Mutations in a nanobody against an ArnR1-like winged helix-turn-helix protein

The target was an ArnR1-like winged helix-turn-helix domain-containing protein from the TACK group.

Target sequence: MEPLRSKRTPYEIVWQILDYCRKPRKLTQIIQACNLNTSRAKKYLELLISKEMLSKNEEKYKTTKKGLNYLNLMQEVYQALFS

Starting nanobody, numbered sequentially along the chain: EVQLVESGGGLVQPGGSLRLSCAASGRLDNLYFMGWYRQAPGKGRELVAGILVLLDTTGYADSVKGRFTISRDNAKNTLYLQMNSLRPEDTAVYYCAFTLSRRRGGYYENVDYWGQGTLVTVSS

Here is the predicted structure of the unmutated complex.
Amino acid sequence: MEPLRSKRTPYEIVWQILDYCRKPRKLTQIIQACNLNTSRAKKYLELLISKEMLSKNEEKYKTTKKGLNYLNLMQEVYQALFS
Amino acid sequence: EVQLVESGGGLVQPGGSLRLSCAASGRLDNLYFMGWYRQAPGKGRELVAGILVLLDTTGYADSVKGRFTISRDNAKNTLYLQMNSLRPEDTAVYYCAFTLSRRRGGYYENVDYWGQGTLVTVSS
């Protein structure tokens, strides 16, 4: 019996973006790797940049040190509340 | 330095309701997480409900889903836990907890600030 697929929460999407962008990534790579459309991806990227959790250089996005600290917090909280 | 003060605990009958409050004082720059933990006698401390501030996303432990509601008042720096349909197994000391990020980096695994706790007793 295959497990049921669950919808991703906004947490999971944020987690996936921050984790994937540990190395610099282009928008198209993020869209594909995180299963997003362009509109949703831009919304999350703008939010994360505004919170200084991502940086953008020459069309590539990279997770900042602040973003890495947030990933660690999310992992602990997610296992307790959102798994 | 941040100081957290809980209130609203007490004795209530099964099926009753209580509303816990957590007033925060001090600077809350870079607040990432706010939550309620509880510790029943002889048990470990467990996370009950939380808000991840980035997207204002709330989550609940399975044991309290549908009965408890976490909320906050940004203007007052106050976190709330509305507890409905209380059961004897909800008896515990309830703690509020805040997590802040550091500007210089560093690693936070858990909670930066704890409140003193407020006792909730659910008994006939």

All structures and binding effects described here were computed, and none was measured.

Mutant 1. L55->I changed a CDR2 leucine that lay against target P10 and L47. The mutant ranked worse, and the starting design remained the parent. No reliable binding pose emerged. Isoleucine is just as hydrophobic but branches closer to the backbone, so shape may have mattered here.

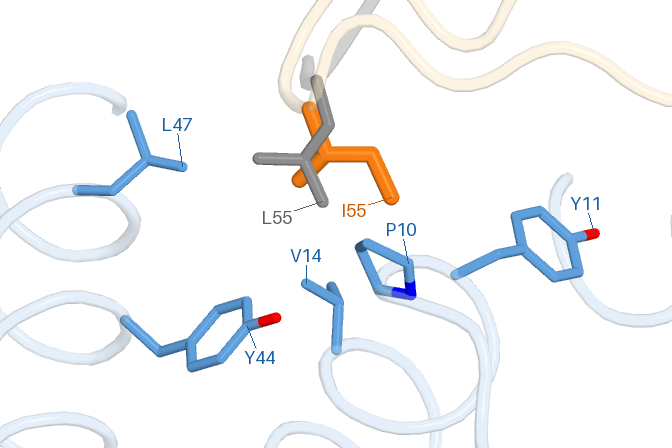
L55->I near target P10, Y11, V14, Y44 and L47, with the old side chain gray, the new one orange and target residues blue. The close-ups each come from a single predicted structure, whose polar contacts are dashed; only those that persist from model to model count as bonds in the text.

Mutant 2. L52->F enlarged a CDR2 residue that touched target Y11 and V77. Predicted binding was essentially unchanged, so the mutation was not kept. The ring added target Y70, L73, M74 and F82, and binder R103 met target N69. The contacts did not explain why this broader packing brought no gain.

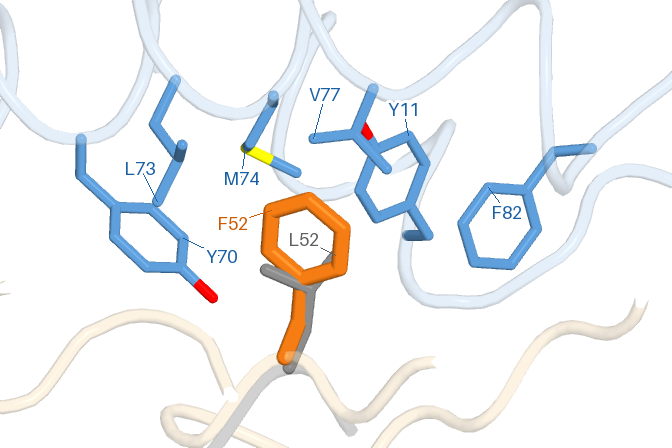
L52->F with target Y11, Y70, L73, M74, V77 and F82.

Mutant 3. G59->M added a side chain in CDR2, where glycine had only grazed target L81 and F82. The calculation favored it, and it became the parent. Methionine settled against target Y11, Y78, L81 and F82, although binder L52 lost target V77. The flexible, nonpolar chain probably covered a hydrophobic patch that glycine had left open.

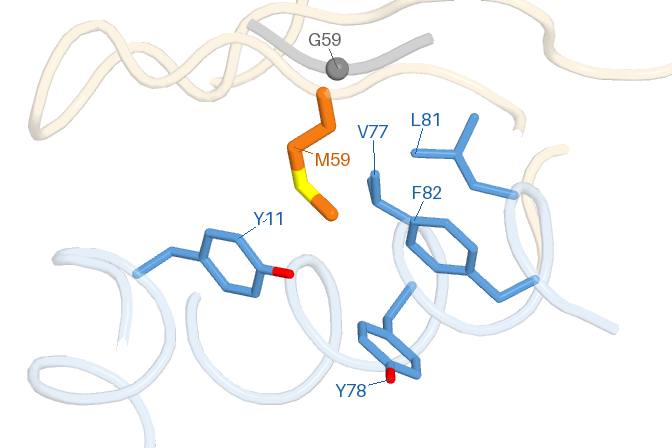
G59->M with target Y11, V77, Y78, L81 and F82.

Mutant 4. Y32->E/T57->S replaced a CDR1 tyrosine that contacted target M53, K66, Y70 and L73, and a CDR2 threonine that touched target Y11. Predicted binding was much stronger, and both mutations were carried forward. E32 kept only target Y70, and S57 barely reached Y11. Binder L54 traded target M53 for V14, which binder L55 lost. Binder R102 gained a backbone hydrogen bond with target N69, and binder N110 met target E76. Smaller side chains may have let the loops seat differently, but neither mutation could be credited alone.

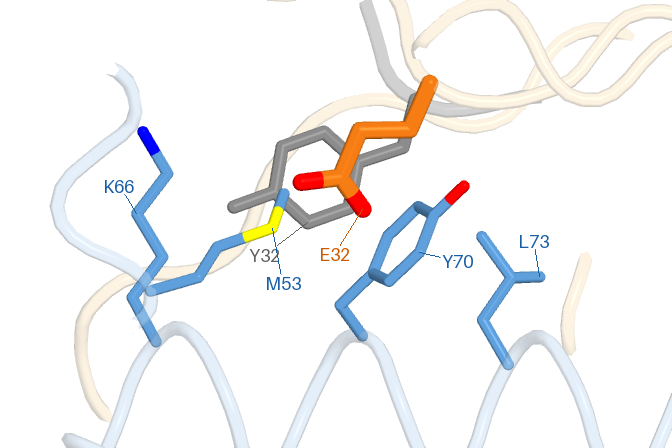
Y32->E with target M53, K66, Y70 and L73.

Mutant 5. L52->I altered the CDR2 leucine, which now rested on target Y11 and L73. This was strongly disfavored by the calculation and was dropped. Isoleucine touched target Y70 and M74 instead, while binder E32 lost target Y70 and binder L54 lost target V14 and L47. Branching next to the backbone may have disturbed the fit of the neighboring residues.

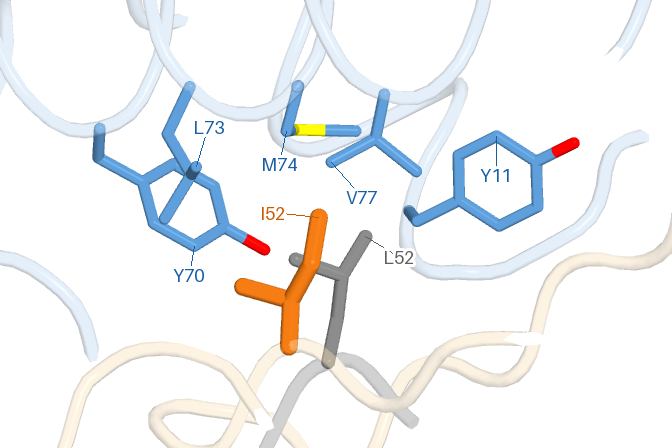
L52->I with target Y11, Y70, L73, M74 and V77.

Mutant 6. R104->N removed a positive charge from a CDR3 position that just brushed target N69. The mutant ranked level with the parent, which was retained. Asparagine made only glancing contact with target K65 and N69, suggesting that this position contributed little with either side chain.

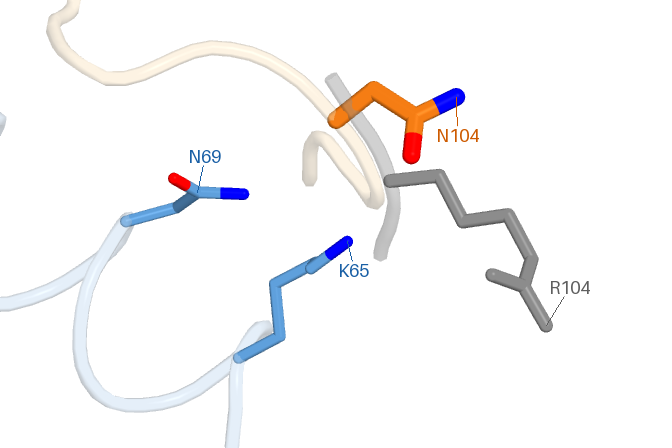
R104->N with target K65 and N69.

Mutant 7. L52->F was tried again, this time alongside E32, S57 and M59, with the leucine touching target Y11 and L73. It was expected to enhance affinity and became the parent. Phenylalanine spanned target Y11, Y70, L73, M74 and V77. Binder F33, M59 and N110 lost target L73, V77 and E76, respectively. The ring probably filled the hydrophobic space between helices more completely, though the contrast with mutant 2 suggested that its value depended on the surrounding residues.

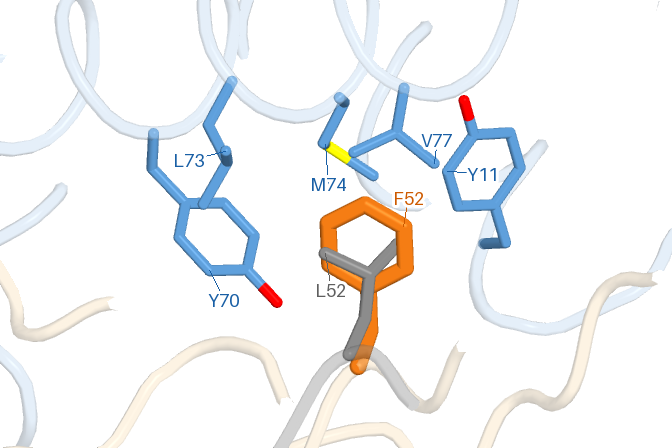
L52->F with target Y11, Y70, L73, M74 and V77.

Mutant 8. S101->D/R102->Y changed two CDR3 residues that lightly touched target K66 and N69, respectively. The calculation had no clear preference, and neither mutation was kept. D101 made no lasting contact, whereas Y102 lay along target N69, N72, L73 and E76 and hydrogen-bonded to E76. These largely polar contacts may have done little more than replace water, or the two mutations may have offset each other.

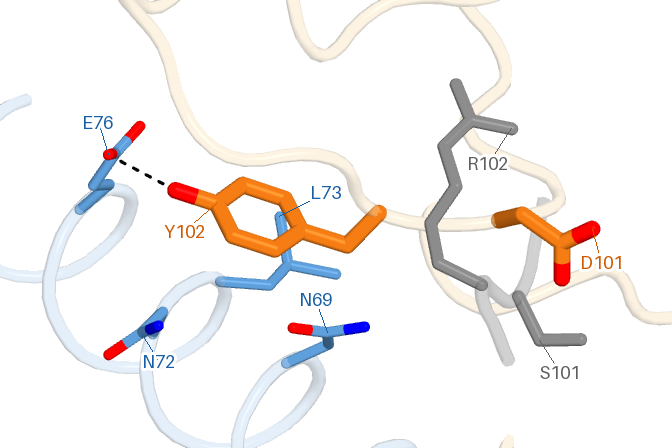
S101->D/R102->Y with target N69, N72, L73 and E76, the old binder laid onto the new pose.

Mutant 9. R102->Q neutralized the same CDR3 arginine at the edge of target N69. No real change in affinity was expected, and the parent stayed. Glutamine was equally marginal against N69, so the positive charge appeared dispensable.

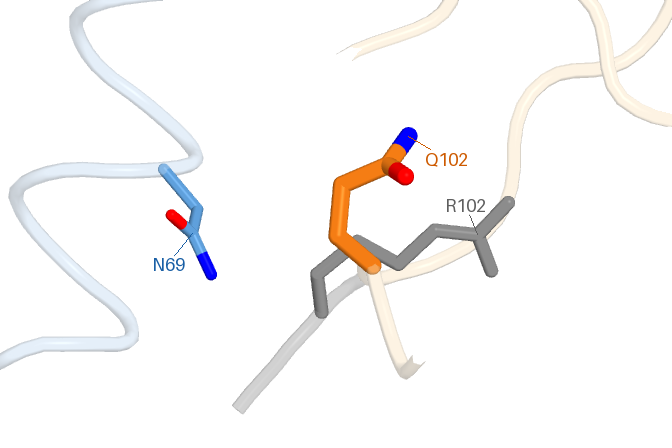
R102->Q with target N69.

Mutant 10. F33->M/Y108->F replaced a CDR1 ring that sat on target V77 and removed the hydroxyl from a CDR3 tyrosine with no persistent target contact. The pair ranked much worse and was discarded. The complex could not be modelled with confidence. Losing the rigid ring at the interface was a plausible cause, but the two mutations were not separated.

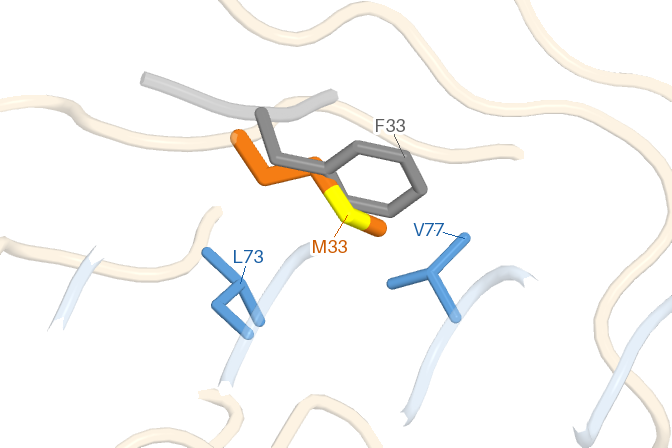
F33->M with target L73 and V77.

Mutant 11. Y108->G removed the whole side chain of that CDR3 tyrosine, which had no steady partner on the target. Predicted binding hardly moved, and the tyrosine was kept. Glycine also stayed out of regular contact, while binder N110 gained a hydrogen bond to target E76. This tolerance pointed toward F33->M as the problem in mutant 10, without proving it.

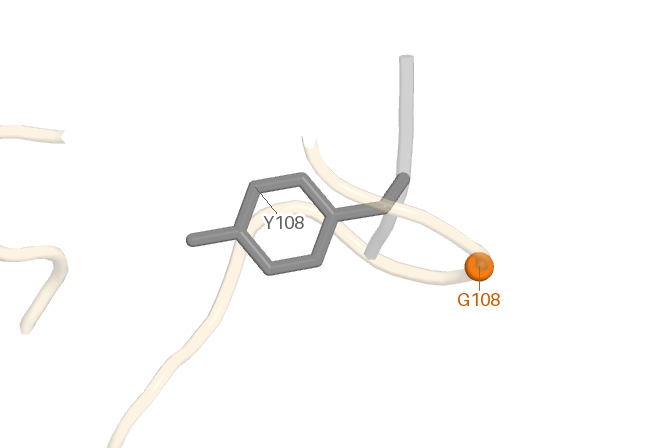
Y108->G, with the old binder laid onto the new pose and no target residue close enough to draw.

Mutant 12. Y107->E introduced a negative charge at a CDR3 position that skimmed target E76. The mutant ranked better and took over as the parent. E107 itself only grazed target K65. However, binder N30 gained a hydrogen bond to target K66, binder Y108 gained one to target E52, and binder framework L47 reached target V77. Attraction toward the target's lysines may have repositioned CDR3, making the benefit mostly indirect.

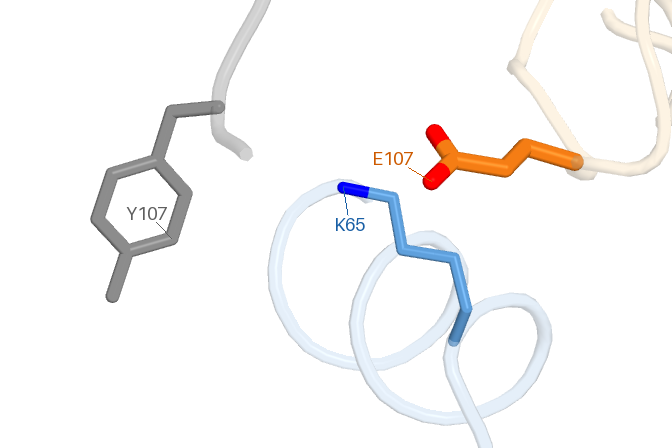
Y107->E with target K65, the old binder laid onto the new pose.

Mutant 13. F52->L restored the original CDR2 residue in place of the ring covering target Y11, Y70, L73, M74 and V77. The reversion was expected to reduce affinity, so F52 stayed. Leucine held only target Y11 and Y70. Binder F33 regained target L73 and binder M59 regained target V77, while binder L47 lost V77. The neighbors apparently could not make up for the missing ring in this parent.

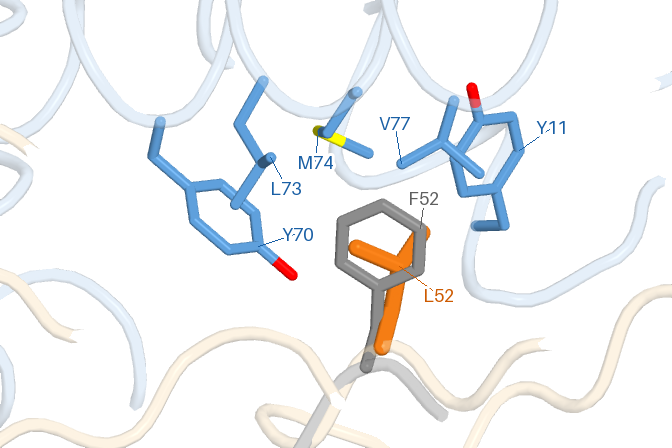
F52->L with target Y11, Y70, L73, M74 and V77.

Mutant 14. E32->Y returned tyrosine to CDR1, where glutamate leaned on target Y70. Predicted binding was far weaker, and E32 was retained. No dependable pose was found. This single reversion showed that position 32 mattered in the current parent, though it left the share of T57->S in mutant 4 unknown. Tyrosine had been accommodated in the starting design, so it may have crowded the remodelled interface, or the negative charge near target K66 may have been missed.

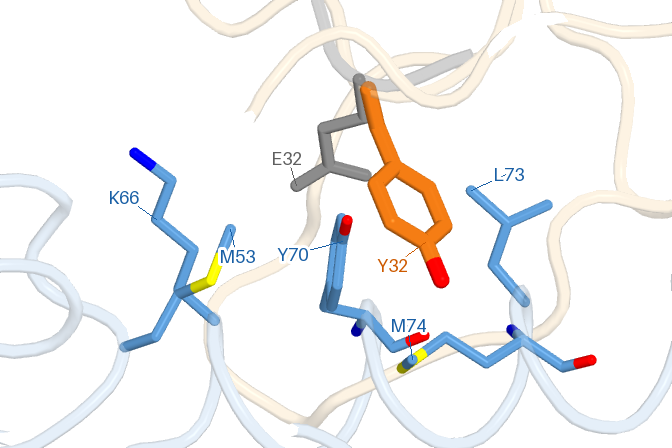
E32->Y with target M53, K66, Y70, L73 and M74, the mutant laid onto the parent's pose.

Mutant 15. E32->T/M59->F changed the CDR1 glutamate on target Y70 and the CDR2 methionine on target Y11, L81 and F82. The calculation disfavored the combination, and the parent was unchanged. T32 touched target Y70 and L73, while F59 kept Y11 and L81 but lost F82. Either the lost charge or the stiffer side chain at 59 could have been responsible.

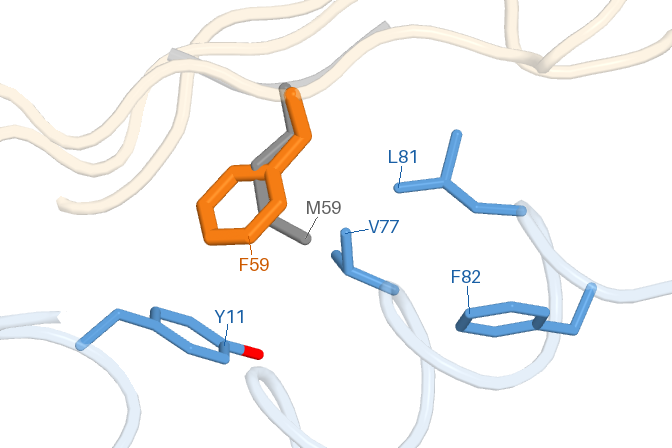
M59->F with target Y11, V77, L81 and F82.

Mutant 16. S57->Y placed a large ring in CDR2, where serine scarcely touched target Y11. It ranked far below the parent and was not kept. The mutant had no trustworthy pose. Since both threonine and serine had been accommodated, there was probably too little room for tyrosine.

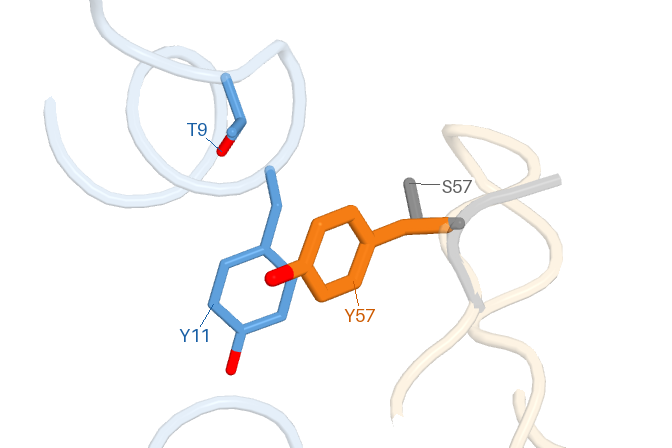
S57->Y with target T9 and Y11, the mutant laid onto the parent's pose.

The best design overall was mutant 12, carrying Y32->E/L52->F/T57->S/G59->M/Y107->E. It ranked far better than the starting design, and its interface was predicted with confidence.

Final sequence: EVQLVESGGGLVQPGGSLRLSCAASGRLDNLEFMGWYRQAPGKGRELVAGIFVLLDSTMYADSVKGRFTISRDNAKNTLYLQMNSLRPEDTAVYYCAFTLSRRRGGEYENVDYWGQGTLVTVSS

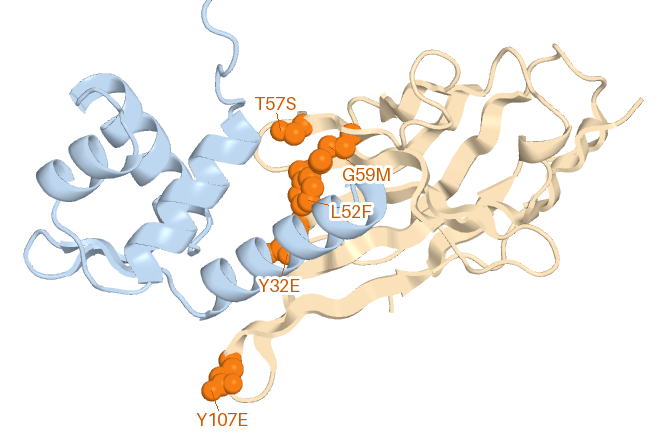
The whole final complex, with the target pale blue, the binder pale orange and side chains that differ from the start as orange spheres.

The predictions favored a binder that covered this target's hydrophobic helical surface with well-fitted nonpolar side chains. At the center, they preferred F52 against target Y11, Y70, L73, M74 and V77, once the surrounding mutations were present. They also favored flexible M59 over glycine against target Y11, L81 and F82. Binder L54 covered target V14, L47, K51 and Y70, and binder L55 covered target P10, Y44 and L47. Binder F33, L47 and T99 completed the packing along target L73 to L81, although their individual contributions were not isolated.

Around this core, the predictions favored a small residue at binder position 57 and glutamate at 32 and 107, on the side of target K65 and K66. Binder N30, Y108 and N110 supplied modelled hydrogen bonds to target K66, E52 and the N69 backbone, respectively. The mutations tried at binder positions 101, 102 and 104 made little difference. The calculation argued against isoleucine at 52 or 55 and tyrosine at 32 or 57 in the parents tested, and against the pairs F33->M/Y108->F and E32->T/M59->F. More contacts alone did not ensure stronger predicted binding.